The target is a bacterial GIY-YIG nuclease family protein: MDQNMLNIGGRHFYGPYSFDEWAPPAEGGIYAILTGTGLMLNSEELLYLGISRNFADGRIGRFHYAYRSWLANSEPRGNLYIAIYPMPYASELQLALEEEKLVKLINPLCNQLHSPVMRSLFR

The starting nanobody, numbered sequentially along its chain: EVQLVESGGGLVQPGGSLRLSCTTSTSIFSRLFMGWYRQAPGKQRELVASIFSDGYKAYADSMKGRFTISRDNARNTVFLEMNNLTTEDTAVYYCNAQDVTHRIDFGDYWGQGTQVTVSS

Co-folded model of the target and the binder:
Amino acid sequence: MDQNMLNIGGRHFYGPYSFDEWAPPAEGGIYAILTGTGLMLNSEELLYLGISRNFADGRIGRFHYAYRSWLANSEPRGNLYIAIYPMPYASELQLALEEEKLVKLINPLCNQLHSPVMRSLFR
Amino acid sequence: EVQLVESGGGLVQPGGSLRLSCTTSTSIFSRLFMGWYRQAPGKQRELVASIFSDGYKAYADSMKGRFTISRDNARNTVFLEMNNLTTEDTAVYYCNAQDVTHRIDFGDYWGQGTQVTVSS
């Protein structure tokens, strides 16, 4: 398998992978949701940053609380990709702190929409 | 702090129905993202259904429209209506809540589980 890489906030993420076709590894880390043509993806097309204890647990997808916001902001609609930064030895706190650094640096649109002040899925 | 209490499990014959309930007393119920998971012996916990704070629902493909998730914000309760059950539905069913105002991928709240057994 080719190891495609993206630079997101100074970190080398694996991907981008097509959202419908990727084979998630059974490990935790940071993930990024992206949109675009898939051939020219970069950090400017980044919709959302999150953390996972296990990329393979099925929670990154249509069961995710932010999924509808990813679709609404994808271009073309439904054209979603994922990139991952595995951190298999990190504690939950370490994952949260590292992801917070990236969210502060990049401020992706869908993270803004789901901030404590702004709950698009509920309000 | 969110505490979840499941009920409604039990023994049922194939083709039967059960309604699971998940209740909490938290003041933030109306903003919680709720879900049901299940775990059969020797298997990994798997998603069954989720319900967004606005009532939008999502289901695992394998449920084939047999299961219905719903919520009653006035009673702080989420339901899972399970119809046309088979022995493959035998598992412990867990209620899950996520407060979307936190880094939620590991900040979940879980119930203790309720056993569903489908057997003749």

All structures here are modeled, and every binding outcome is a prediction drawn from them, not a measurement.

Which direction does predicted binding move with the binder mutations Ser30Arg/Phe33Ser/Ser53Asp/Asp54Ser? Downward. Neither the starting design nor this CDR1 and CDR2 mutant settles into a reliable pose, so contacts cannot explain the drop. The starting design remains the template, the best design so far.

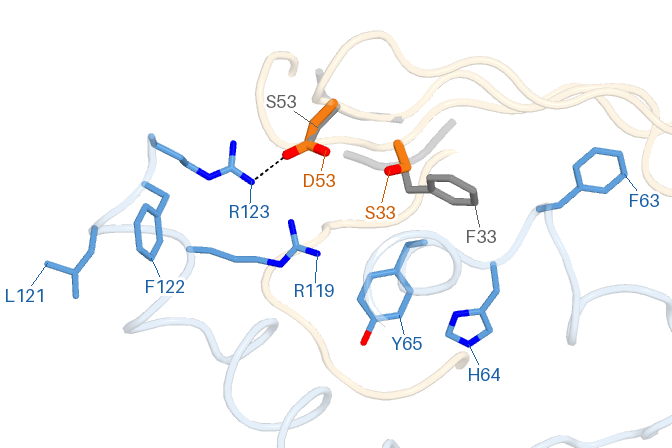
Phe33Ser and Ser53Asp with target residues including Phe63, His64 and Tyr65, with old side chains gray, new ones orange and the target blue. Here and below, any dashes link polar atoms that lie close in one sampled model; the description keeps to bonds found in a majority of the models.

After Asp54Tyr, is the binder expected to bind more or less avidly? Less avidly, it seems. An aromatic ring replaces a negative charge in CDR2, but the placement on the target is still too uncertain to say why that hurts.

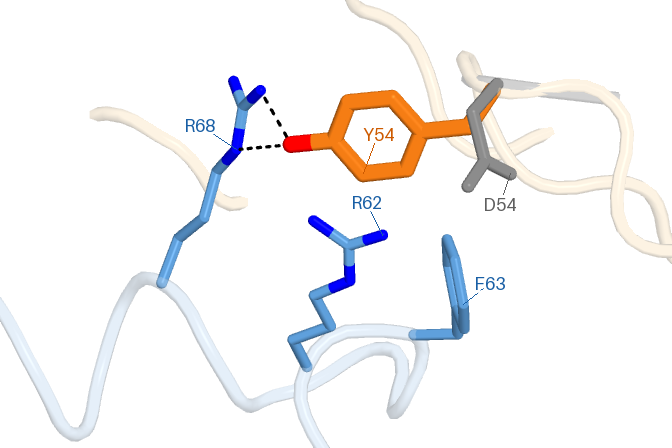
Asp54Tyr with target Arg62, Phe63 and Arg68, the old binder laid onto the new pose.

Is modeled binding impaired by Ser30Ala/Ser50Phe/Asp54Ser/Asp105Gly? Yes, impaired. These mutations span all three CDRs and again yield no dependable pose, so none can be singled out. The template stands.

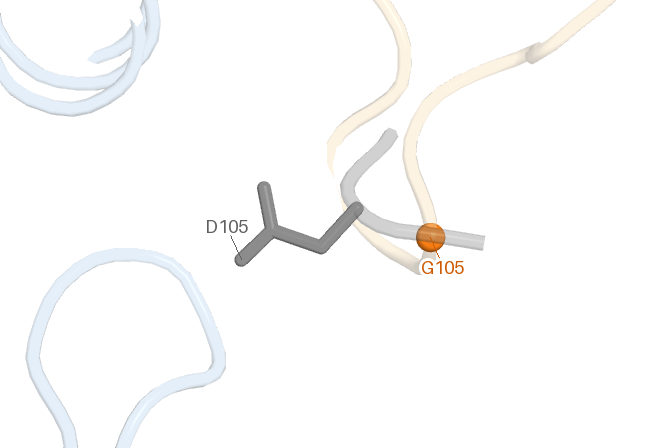
Asp105Gly, the old binder laid onto the new pose, with no target residue close enough to draw.

Could Ala58Val weaken the interaction? Unlikely; it is predicted to strengthen it. A defined pose emerges, with Val58 in CDR2 resting against Arg62 and Phe63 in a target loop. Valine's two extra methyl groups probably help it meet the phenyl ring and the arginine's hydrocarbon stem. This mutant becomes the template.

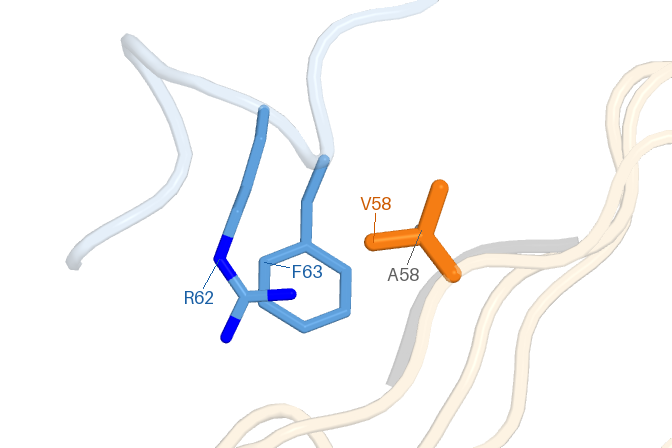
Ala58Val with target Arg62 and Phe63.

In what direction, if any, would Phe33His move computed binding? Downward. The template's Phe33, in CDR1, lies against target Phe63, His64 and Tyr65, and with histidine the pose becomes uncertain. This aromatic patch appears to prefer a nonpolar ring to a smaller, polar one.

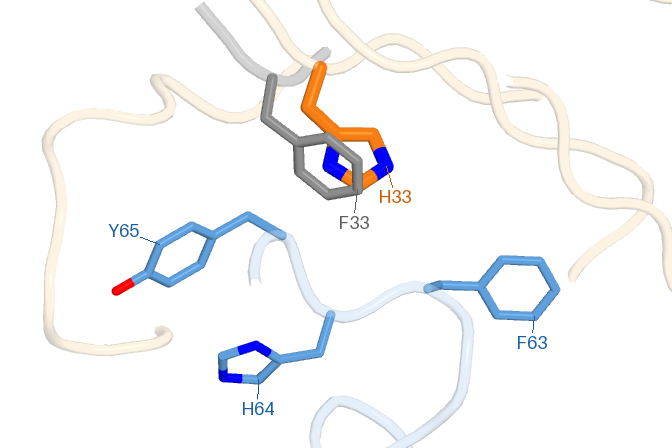
Phe33His with target Phe63, His64 and Tyr65.

In which direction does Phe52Gln/Arg103Met/Asp105Leu/Asp108Phe push predicted binding? Sharply downward. In the template, Phe52 of CDR2 touches target Tyr65 and Arg68. In CDR3, Arg103 meets target Ile51 and Ala96, Asp105 hydrogen-bonds to the backbone of target Arg53, and Asp108 forms a salt bridge with target Arg59. The mutant has no reliable pose, and any of the four mutations could contribute.

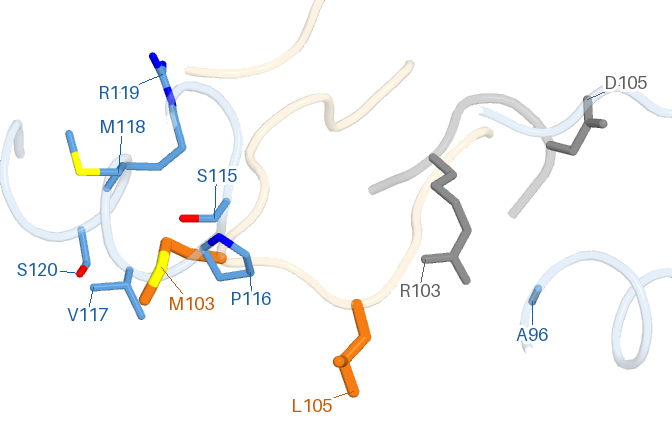
Asp105Leu and Arg103Met with target residues including Ala96, Pro116 and Arg119, the mutant laid onto the earlier pose.

Which direction does modeled binding move with Tyr59Leu? Nowhere; it stays about flat. This CDR2 residue hydrogen-bonds to target Arg62 through its backbone, which leucine does equally well. A few contacts shift elsewhere with little net effect, and the template keeps Tyr59.

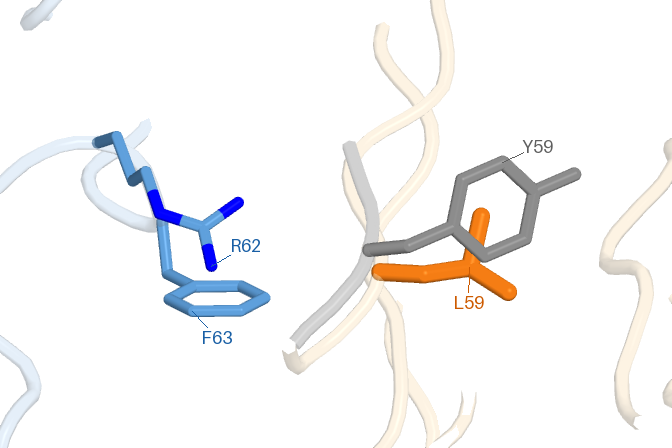
Tyr59Leu with target Arg62 and Phe63.

After Asp108Trp, is the binder predicted to bind more or less avidly? Much less avidly. A bulky, neutral indole cannot replace the salt bridge to target Arg59, and the pose loses definition. Since this mutation stands alone, it suggests that the charge pair is an anchor.

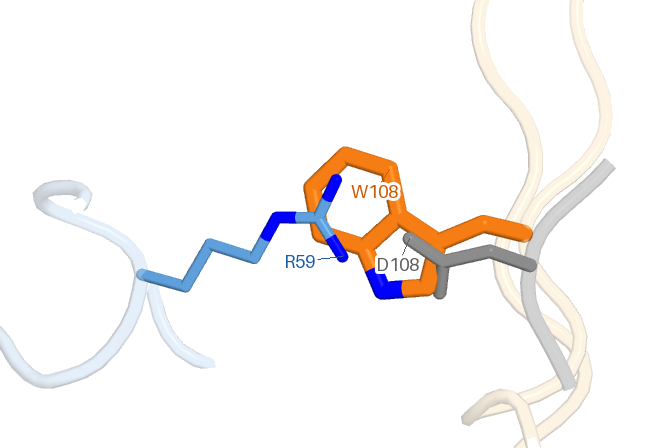
Asp108Trp with target Arg59.

Is computed binding impaired by Gln98Leu? Yes, impaired. Gln98, at the base of CDR3, only grazes target Arg59 and Tyr65, yet leucine leaves the pose uncertain. Such light contacts do not explain the loss; glutamine may help support the loop.

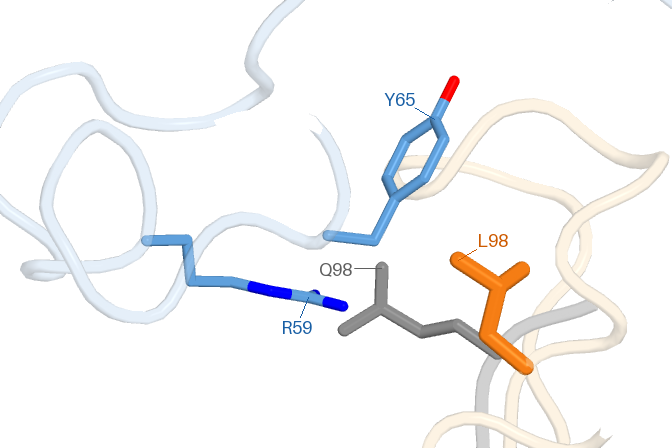
Gln98Leu with target Arg59 and Tyr65.

Could Arg103Gly weaken the interaction? Unlikely; the model suggests it strengthens it. Arginine's contacts with target Ile51 and Ala96 give way to hydrogen bonds from the glycine backbone to target Asn111 and the backbone of target His114. The binder's Ile104 and Asp105 gain hydrogen bonds to target Tyr65 and Tyr31, respectively, although its Phe106 leaves target Ile51. Glycine's small size and flexibility probably let CDR3 settle differently. This mutant is the new template.

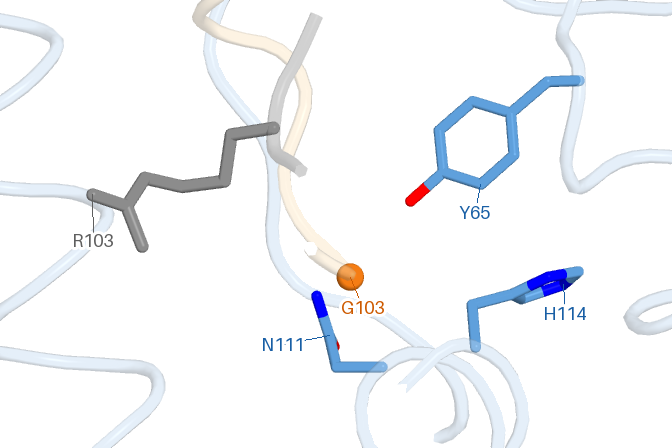
Arg103Gly with target Tyr65, Asn111 and His114, the old binder laid onto the new pose.

In what direction, if any, would Thr101Tyr move predicted binding? Steeply downward. Thr101 in CDR3 sits against target Pro116, whereas the mutant finds no dependable placement. The large ring may not fit with the surrounding loop as it stands.

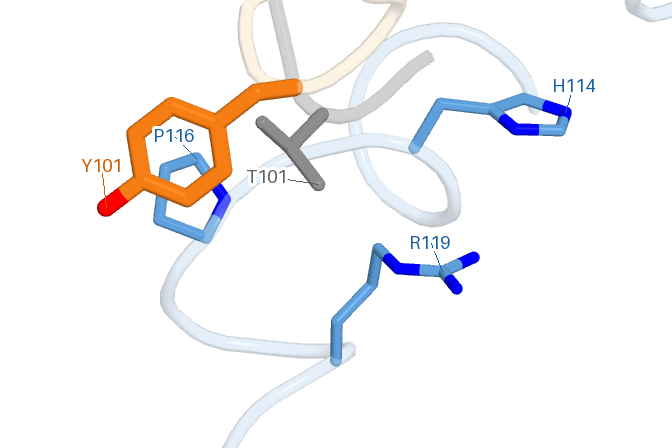
Thr101Tyr with target His114, Pro116 and Arg119, the mutant laid onto the earlier pose.

In which direction does Thr101Ile push modeled binding? Downward. Isoleucine still touches target Pro116, and the binder's Val100 now reaches target Arg119. However, the backbone hydrogen bonds from Gly103 and Ile104 to target Asn111, His114 and Tyr65 disappear, apparently outweighing the added packing. The template keeps threonine.

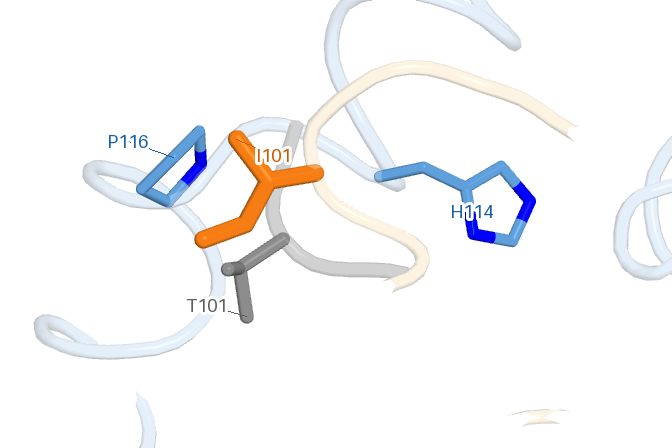
Thr101Ile with target His114 and Pro116, the old binder laid onto the new pose.

Which direction does computed binding move with Phe33Val/Tyr56Lys/Val58Thr/Ile104Phe? Far downward, with no reliable pose remaining. The template's Phe33 and Val58 both cover target Phe63, Tyr56 in CDR2 lies against target Arg68, and Ile104 contacts target Glu99 and Val103. Shrinking the first, making the second polar, putting a positive charge near arginine and enlarging the last could each be costly, but their effects cannot be separated.

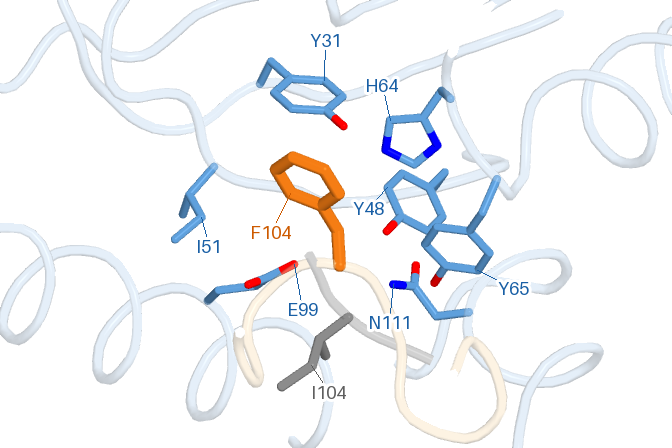
Ile104Phe with target residues including Tyr65, Glu99 and Asn111, the mutant laid onto the earlier pose.

After Arg31Phe/Thr101Tyr/His102Leu/Ile104Ser, is the binder expected to bind more or less avidly? Far more avidly, it seems. In CDR1, Arg31 had no steady contact, but Phe31 packs against target Arg119 and Phe122. Tyr101 trades target Pro116 for those same two residues plus His114 and Met118, a helical surface whose rings and long side chains suit aromatic partners. Leu102, like the histidine before it, only brushes the target. Ser104 gives up isoleucine's packing and its backbone hydrogen bond to target Tyr65.

Elsewhere, the binder's Asp99 gains a salt bridge to target Arg119 and its Val100 a backbone hydrogen bond to target His114, while Gly103 loses its bond to target Asn111. Thr101Tyr alone was very unfavorable, so its companions may make room for the ring or help seat it. The gain belongs to the set, and all four are carried forward.

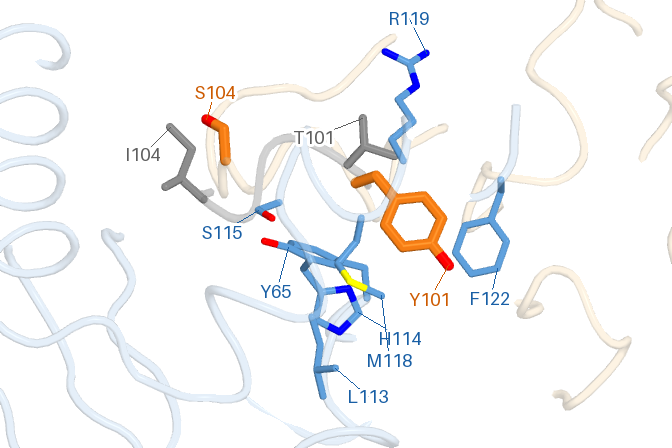
Thr101Tyr and Ile104Ser with target residues including Tyr65, His114, Met118, Arg119 and Phe122.

Is predicted binding impaired by Phe33Asp? Yes, severely. A small, charged side chain replaces the ring that covers target Phe63, His64 and Tyr65, and the pose becomes unreliable. As with histidine, the patch seems to need the nonpolar surface that was removed. Phe33 stays.

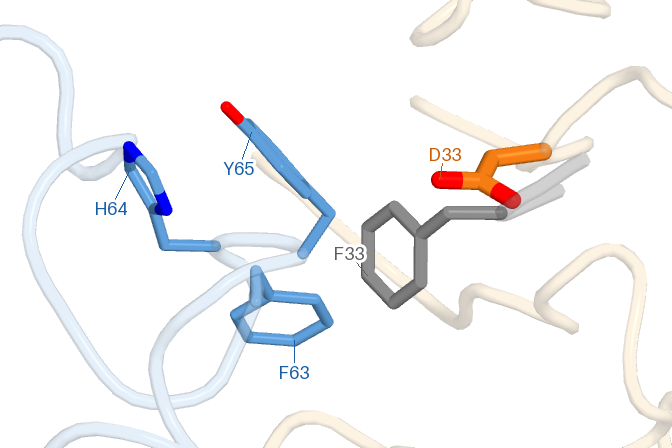
Phe33Asp with target Phe63, His64 and Tyr65.

The best design overall carries Arg31Phe/Ala58Val/Thr101Tyr/His102Leu/Arg103Gly/Ile104Ser and is predicted to bind far better than the start, with moderate confidence in its interface: EVQLVESGGGLVQPGGSLRLSCTTSTSIFSFLFMGWYRQAPGKQRELVASIFSDGYKVYADSMKGRFTISRDNARNTVFLEMNNLTTEDTAVYYCNAQDVYLGSDFGDYWGQGTQVTVSS

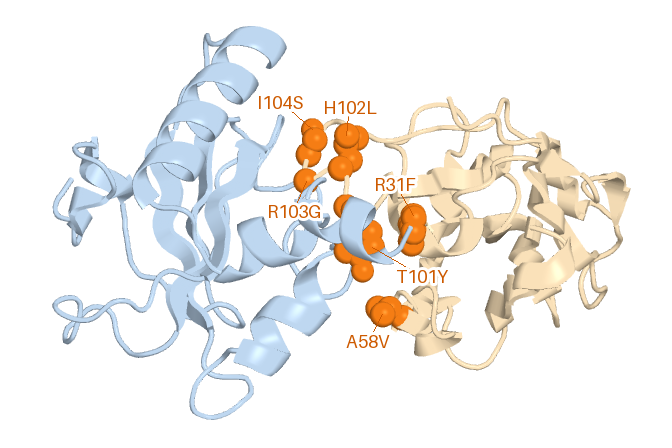
The final complex, with the target pale blue, the binder pale orange and side chains that differ from the start as orange spheres.

The predictions favor nonpolar cover for the target's Arg62–Tyr65 loop, supplied by binder Phe33 and Val58, with Phe52 and Tyr56 extending it to target Arg68. They favor aromatic rings at binder positions 31 and 101 against target Arg119 and Phe122, though only as introduced together with Leu102 and Ser104. Glycine suits binder position 103, where its backbone pairs with target His114. Nearby, binder Asp105 hydrogen-bonds to target Tyr31, Tyr48 and His64, and binder Phe106 packs around target Ile51 and Leu95.

Acidic side chains complement the target's arginines. Binder Asp108 pairs with Arg59, the only salt bridge tested by a lone mutation once a pose had emerged, while binder Asp54, Asp61 and Asp99 pair with Arg68, Arg62 and Arg119, respectively. The models argue against polar or charged residues at binder position 33, trading Asp108 for a bulky neutral ring, placing leucine at 98, and enlarging residue 101 without accompanying changes.